Researcher: The target is a polymerase nucleotidyl transferase domain-containing protein from Eubacteriales.

Target sequence: MTEKKIREVLDKFAEEAKKIYGTKLESLILYGSCARGDFENDSDIDILILLNVPLESINSERKRILDISDKLDLEYDVVLAPVVQNYELYQKYISVSVFYQNVEREGVKIA

Starting minibinder: NLEEFIEYMAEEIKSYLDNLADIVQDLIEQLIELAEKKNTSTEKIKKILKKIQRKVKKQLKIIISFKKELIELIKAEEAESESESSQ

The predicted pose of the binder on its target:
């Protein structure tokens, strides 16, 4: 797995996410080893997807993007690991969540 | 507020587990349909098995990440509660 392949996959994933979420899409943030640059051949491509939707809609919105990520996984032979979160909840709990703090520190906004 | 987020994280883990179960069941049904066909290609079966393996691996990593976050949130809640009671 190369930086070029990761970039191609991320560009395609971001394009598809913008198509299905439109104005509901607040941010796409790359985190983990691919954001740090210390990824390996079997590393996941970790992406946080922040949406402006009610909390009760998050599960259905996650299912939509998981279908897209599964197709890209097969096409590019990678493992995309999308995490879908409510943007308001992310903002509310960033001061206590180690996960959200790590994303703020090392994350790379890709959309 | 932290207690609400802990409950939300628990519901997210449950939701991811339900999604994983649905995905695996759908793929198992596809395998059963292929197995009922006498001329089924080994290549098609391998593709479905690889798809199951990739989906399970992907979902489990997310679930494990949420479990780790939930444990850290519970620790933070216990520390915060002690700080408040000392004020």
């Amino acid at each position: 797995m190369t930086e070029k392949k990761i970039r191609e996959v991320l560009d395609k994933f971001a394009e598809e996410a913008k198509k299905i979420y439109g104005t509901k899409l607040e941010s796409l943030i790359l985190y983990g080893s691919c954001a740090r640059g210390d990824f390996e051949n079997d590393s996941d491509i970790d992406i946080l997807i922040l949406l402006n939707v009610p909390l009760e809609s998050i599960n259905s919105e996650r299912k939509r993007i998981l279908d897209i990520s599964d197709k890209l996984d097969l096409e590019y032979d990678v493992v995309l690991a999308p995490v879908v979160q409510n943007y308001e909840l992310y903002q509310k709990y960033i001061s206590v969540s180690v996960f959200y703090q790590n994303v703020e520190r090392e994350g790379v906004k890709i959309a | 507020n932290l207690e609400e987020f802990i409950e939300y994280m628990a519901e997210e883990i449950k939701s991811y587990l339900d999604n994983l179960a649905d995905i695996v069941q759908d793929l198992i049904e596809q395998l059963i349909e292929l197995a009922e066909k006498k001329n089924t290609s080994t290549e098609k079966i391998k593709k479905i098995l690889k798809k199951i393996q990739r989906k399970v691996k992907k979902q489990l990593k997310i679930i494990i990440s949420f479990k780790k976050e939930l444990i850290e949130l519970i620790k933070a809640e216990e520390a915060e509660s002690e700080s408040e009671s000392s004020q």

Modeller: All structures and binding outcomes here are computed, not measured.

Researcher: The first step is F5R+R54K. Binder F5, in helix 1, packs against target L89, Y93 and Y100. Binder R54, in helix 2, forms a salt bridge with target D77 and hydrogen bonds to the backbone of D73 and V78. Does this give the target a stronger partner?

Modeller: No, a weaker one is predicted, with no reliable placement on the target. Arginine probably suits the hydrophobic patch poorly, and lysine offers fewer hydrogen bonds than arginine, but either could be responsible. The starting design remains the incumbent.

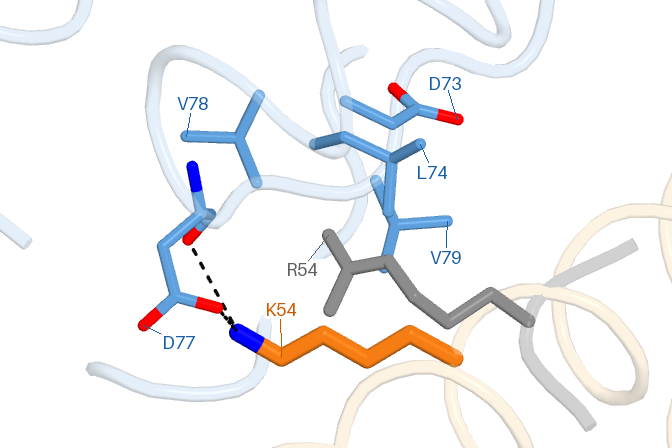
R54K near target D73, D77 and V78, with the old side chain gray, the new one orange and target residues blue. Only one of the repeated predictions is pictured each time, with dashes for its possible hydrogen bonds; only those that persist from model to model count as bonds in the text.

Researcher: Next is F5Q+Y16Q. Binder Y16, in helix 1, packs against and hydrogen bonds to target R62. True or false: this variant binds less tightly than the incumbent.

Modeller: False; predicted binding is roughly equal, so the incumbent stays. The binder adopts a different pose, where Q5 has no lasting contact and Q16 grazes target V83 and Y100. The contacts don't explain the tie.

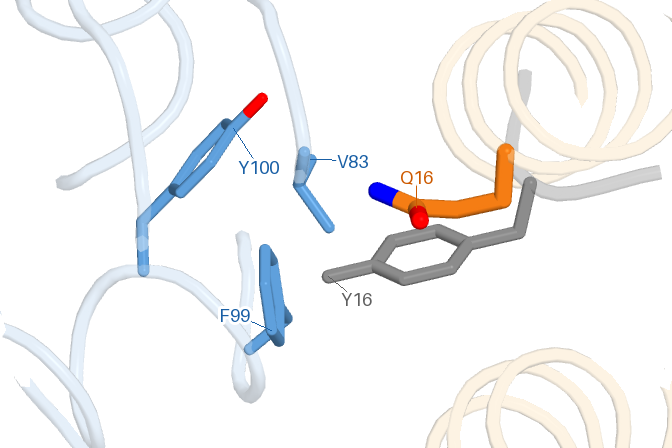
Y16Q near target V83, F99 and Y100, with the old binder laid onto the new pose.

Researcher: Binder Y8, in helix 1, rests against target L55, Q85 and L89 and hydrogen bonds to Q85. Is Y8F+Y16F predicted to improve on the incumbent?

Modeller: No, it is a step backward, and the pose becomes uncertain. Both rings lose their hydroxyls, so the bonds to target Q85 or R62 may help position the binder.

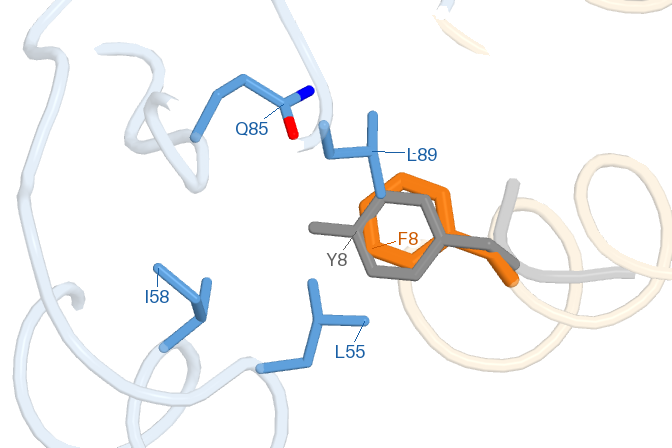
Y8F near target L55, Q85 and L89, with the variant laid onto the earlier pose.

Researcher: Binder N1, at the chain's tip, packs on target Y93 and makes a backbone hydrogen bond with it. Binder E12, in helix 1, pairs with target R62. Would N1L+E12D help or hurt?

Modeller: It is predicted to help, and becomes the incumbent. L1 lies against target K92, Y93 and V96, while the shorter D12 keeps the salt bridge. Binder E4 and F5 gain packing on target Y93 and V96 respectively, though binder S15 loses its hydrogen bonds to target N59 and R62. Broader nonpolar contact may explain the gain, but neither substitution is tested alone.

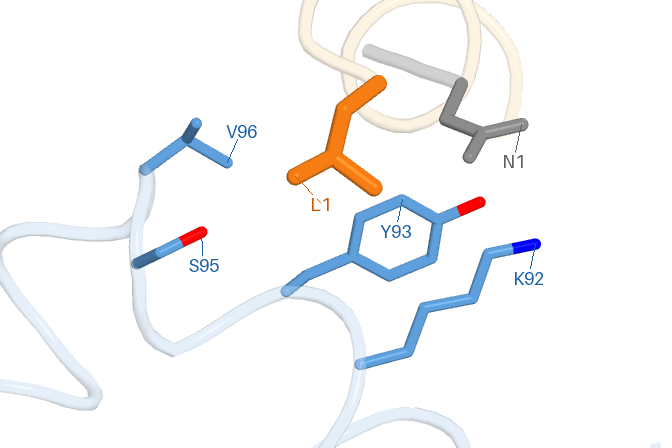
N1L beside target K92, Y93 and V96.

Researcher: Binder Y8 still bonds to target Q85, and binder E69, in helix 2, hydrogen bonds to target S97 and the V98 backbone. What's the binding outcome of Y8F+E69Y?

Modeller: A large predicted reduction. F8 still packs on target L55 and L89, and Y69 rests on F99, but the hydrogen bonds at both positions vanish. Packing apparently cannot replace them, even with binder S15's bonds restored.

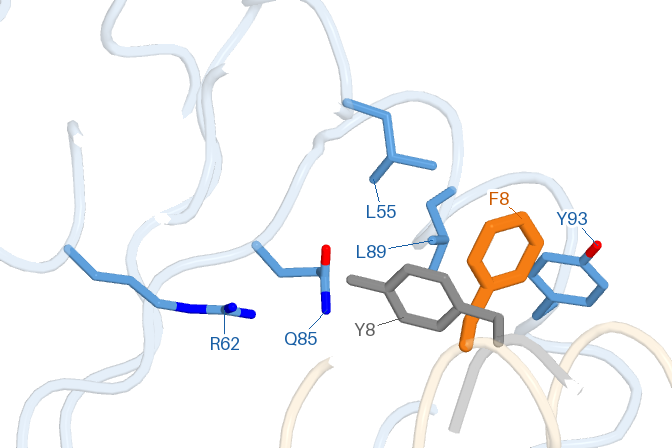
Y8F among target L55, Q85 and L89.

Researcher: In helix 1, binder E4 forms a salt bridge with target K92 and a hydrogen bond with Y93. Binder N19 bonds to target N59 and packs on K63. Which binds more strongly, E4V+N19Q or the incumbent?

Modeller: The incumbent, by prediction. V4 only brushes target Y93, while Q19 bonds to the N59 backbone. Valine can make neither of glutamate's polar interactions, a plausible cost, though Q19 may contribute.

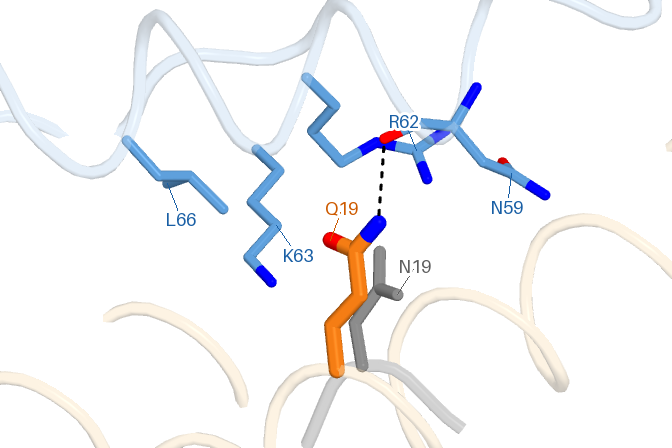
N19Q near target N59, R62 and K63.

Researcher: Y16A+N19Q changes the binder residues facing target R62, N59 and K63. Does it make a stronger partner?

Modeller: No, a much weaker one is predicted, without a dependable pose. Alanine removes both the ring and the hydroxyl that meet target R62, which may destabilize this arrangement. Q19's share is unknown.

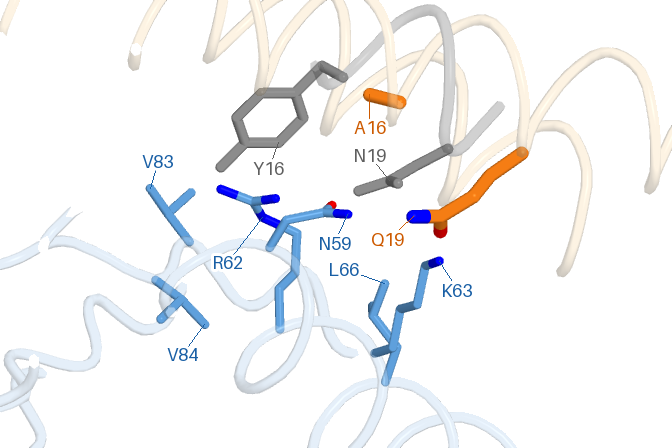
Y16A and N19Q near target N59, R62, K63 and L66.

Researcher: Binder F5 now sits against target Y93, V96, S97 and Y100, with binder Y8 still on L55, Q85 and L89. True or false: F5K+Y8Q binds less tightly than the incumbent.

Modeller: True, far less tightly in the prediction, and its placement is unresolved. Flexible polar side chains probably cover this largely hydrophobic surface poorly. Position 5 does lose its ring in the earlier tie, but that variant keeps Y8 and changes pose.

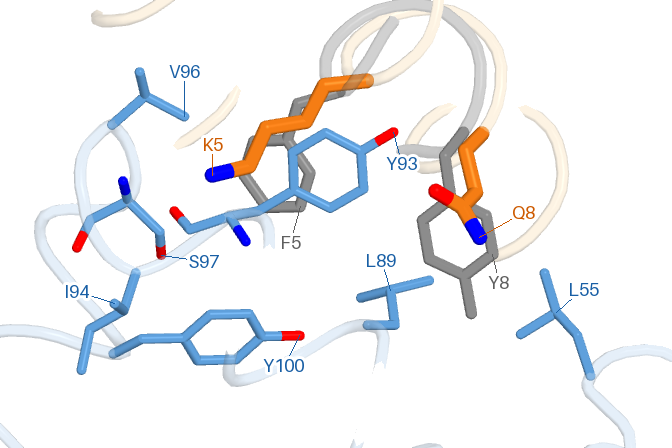
F5K and Y8Q near target L55, L89, Y93, V96 and Y100, with the variant laid onto the earlier pose.

Researcher: Binder K61, in helix 2, forms a salt bridge with target D44. Y8F+K61R changes that lysine and the tyrosine bonded to target Q85. Is it predicted to be an improvement?

Modeller: No, a setback. R61 pairs with target D44 and D46, and F8 packs on L55, L89 and Y93, yet the Q85 bond is gone. Every Y8F variant so far falls behind, suggesting the hydroxyl matters, although another substitution always accompanies it.

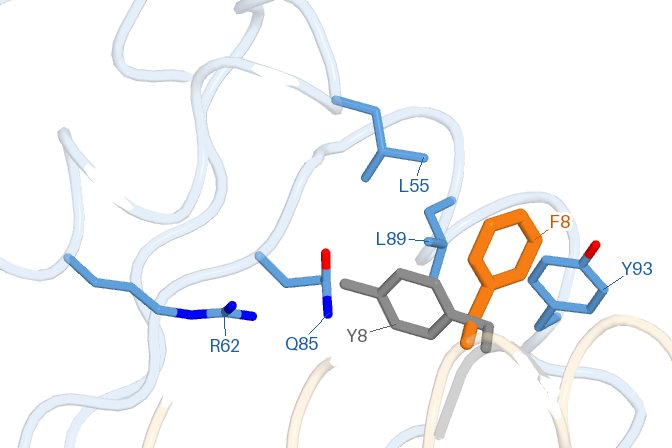
Y8F beside target L55, Q85, L89 and Y93.

Researcher: Binder I62, next to the lysine that pairs with target D44, lightly touches target P82 and V83. Would K61R+I62F help or hurt?

Modeller: It is predicted to hurt greatly, leaving no trustworthy pose. Since R61 can reach the target's aspartates in the previous step, I suspect the bulky ring fits poorly at position 62, though that is unproven.

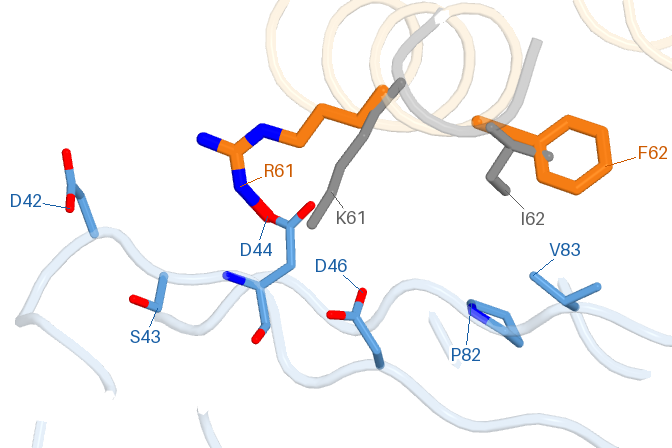
K61R and I62F near target D44, D46, P82 and V83.

Researcher: Binder L2, at the start of helix 1, just grazes target V96, while binder Y8 lies on L55, Q85 and L89. What comes of L2E+Y8D?

Modeller: A steep fall in predicted binding, with no clear docking position. Both substitutions put negative charge beside nonpolar target residues, and aspartate is probably too short to replace tyrosine's contacts.

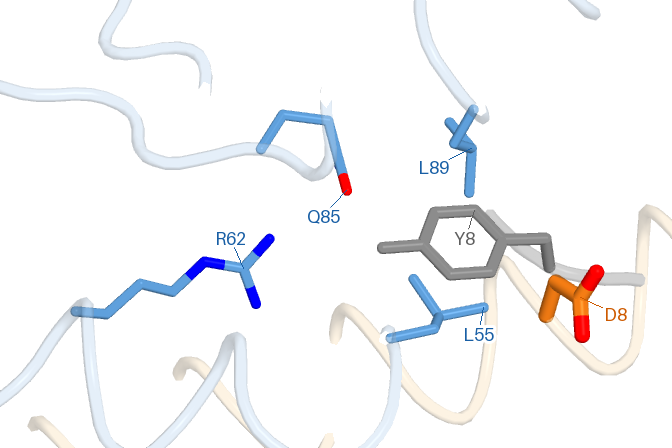
Y8D near target L55, Q85 and L89, with the variant laid onto the earlier pose.

Researcher: I62Y+E69N changes the binder's light contact with target P82 and V83 and its hydrogen bonds to S97 and V98. How does it rank against the incumbent?

Modeller: The incumbent is predicted to bind much more strongly, and the variant's pose is doubtful. Tyrosine may crowd position 62, while asparagine lacks glutamate's reach and charge for accepting backbone hydrogen bonds.

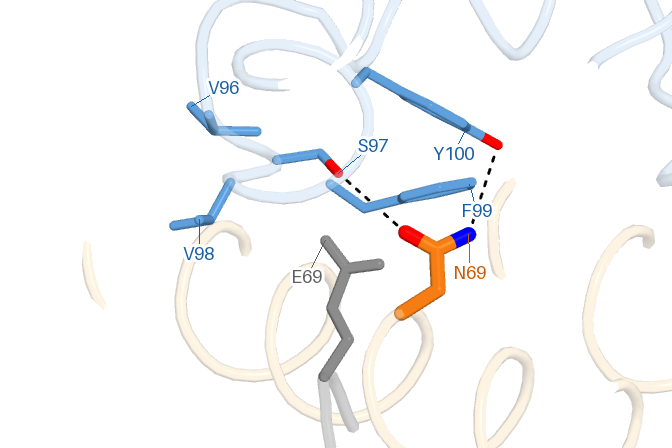
E69N beside target S97, V98 and F99.

Researcher: K61P+E69A replaces the binder's partners for target D44 and for S97 and V98. Does the target get a stronger partner?

Modeller: No, a far weaker one is expected, and no convincing complex emerges. Neither new side chain can make the old polar interactions, and proline may also distort helix 2.

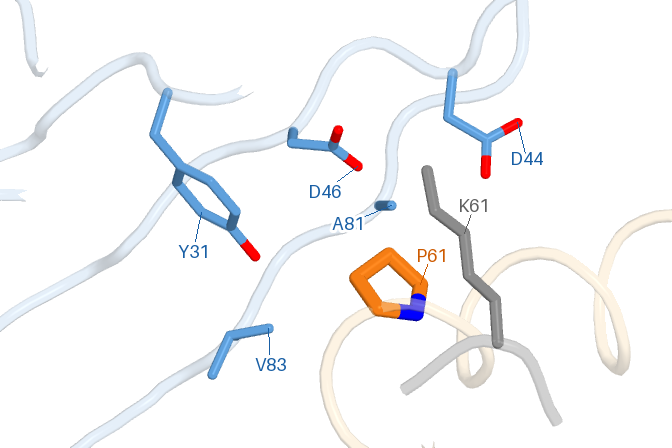
K61P near target D44, D46 and A81, with the variant laid onto the earlier pose.

Researcher: Binder N19 meets target N59 and K63, while binder D26, further along helix 1, has no consistent target contact. True or false: N19L+D26R binds less tightly than the incumbent.

Modeller: False; it is predicted to bind much more tightly and becomes the incumbent. L19 packs on target R62, K63 and L66. R26 forms salt bridges with target D67 and D70, packs on L66 and bonds to the K63 backbone. Binder D22 and I23 gain packing too, while binder K55 and K58 lose their bridges to target D70. Leucine likely suits the nonpolar stems of the basic residues, and arginine complements an acidic patch that aspartate would repel. The credit belongs to the pair.

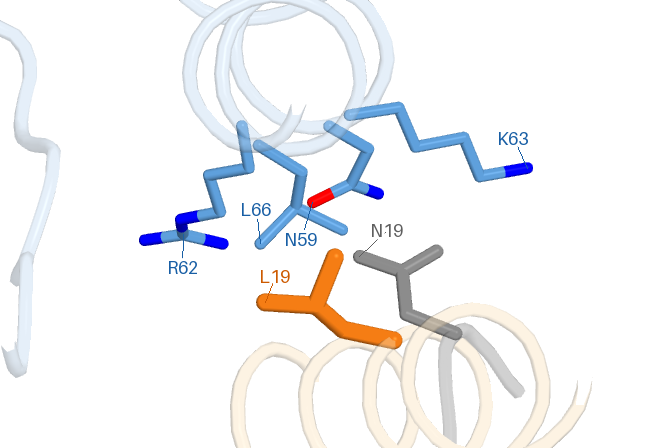
N19L against target R62, K63 and L66.

Researcher: Binder I62 now packs on target V83, and binder E69 bonds to S97 and the backbone of V98 and F99. Is I62F+E69Y predicted to be an improvement?

Modeller: No, a large step backward. F62 hardly reaches target V83, Y69 only skims S97, and binder Y16 loses its bond to target R62. The larger rings seem to unsettle the interface while sacrificing glutamate's hydrogen bonds.

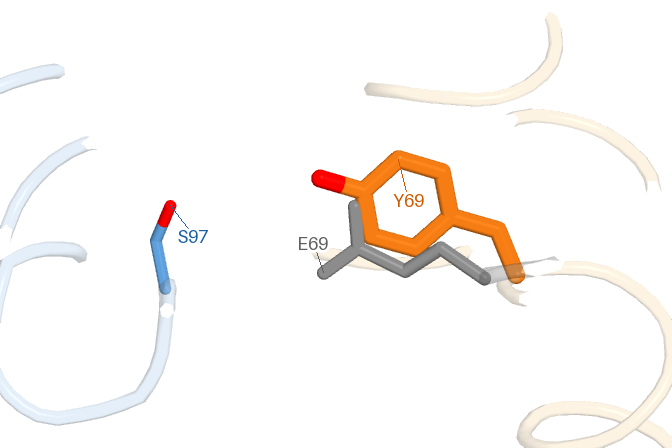
E69Y near target S97, with the old binder laid onto the new pose.

Researcher: In helix 1, binder S15 hydrogen bonds to target N59, and binder D22 packs and forms a salt bridge with target K63. Would S15N+D22F help or hurt?

Modeller: The prediction is that it helps, so both are kept. N15 retains the bond to target N59 and adds packing. F22 gives up the salt bridge but covers target K63 and L66, while binder L19 loses touch with L66. Binder K55 regains its bridge to target D70. The added packing may outweigh the lost charge pair, though the substitutions' effects cannot be separated.

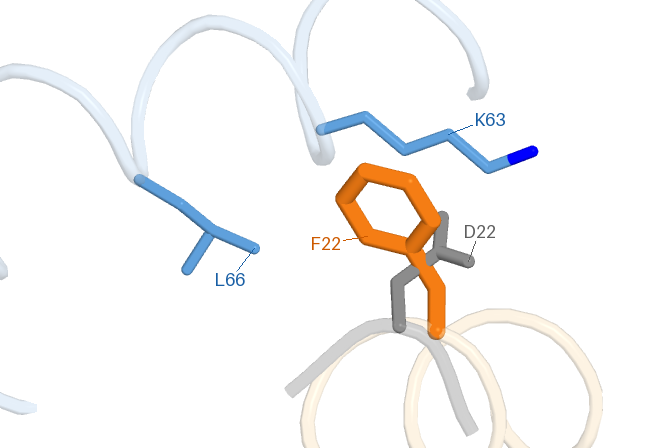
D22F against target K63 and L66.

Researcher: Which design is best overall?

Modeller: This last one, carrying N1L+E12D+S15N+N19L+D22F+D26R. It is predicted to bind far better than the start, with a confidently modelled interface.

Final sequence: LLEEFIEYMAEDIKNYLDLLAFIVQRLIEQLIELAEKKNTSTEKIKKILKKIQRKVKKQLKIIISFKKELIELIKAEEAESESESSQ

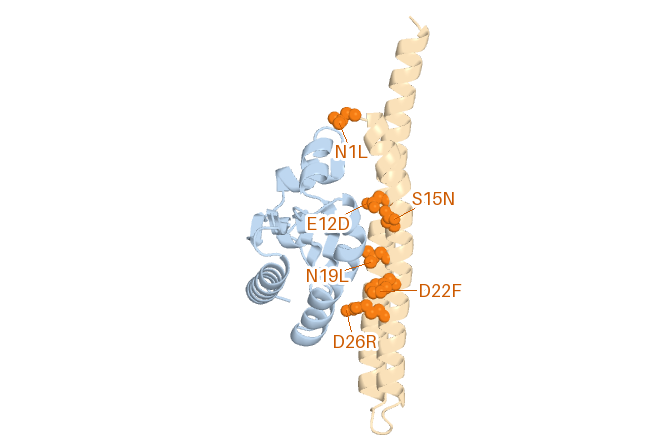
The final complex, with the target pale blue, the binder pale orange and side chains that differ from the start as orange spheres.

Researcher: What does this target want from a binder?

Modeller: The predictions favor nonpolar packing along helix 1, with L1 and F5 on target Y93 and V96, and L19, F22 and I23 over the target's R62, K63 and L66 patch. They also favor polar partners: binder E4 for target K92, Y8 for Q85, N15 for N59, D12 and Y16 for R62, and R26 for D67 and D70.

On helix 2, they favor basic residues at binder positions 51, 54, 55 and 58 facing the target's aspartates, a compact I62 against target V83, and E69 for the target's S97 to F99 stretch.

They disfavor replacing binder Y8 or E69, rings at position 62, charge at position 5 and proline within helix 2. Since every step pairs substitutions, these preferences for single positions remain inferences.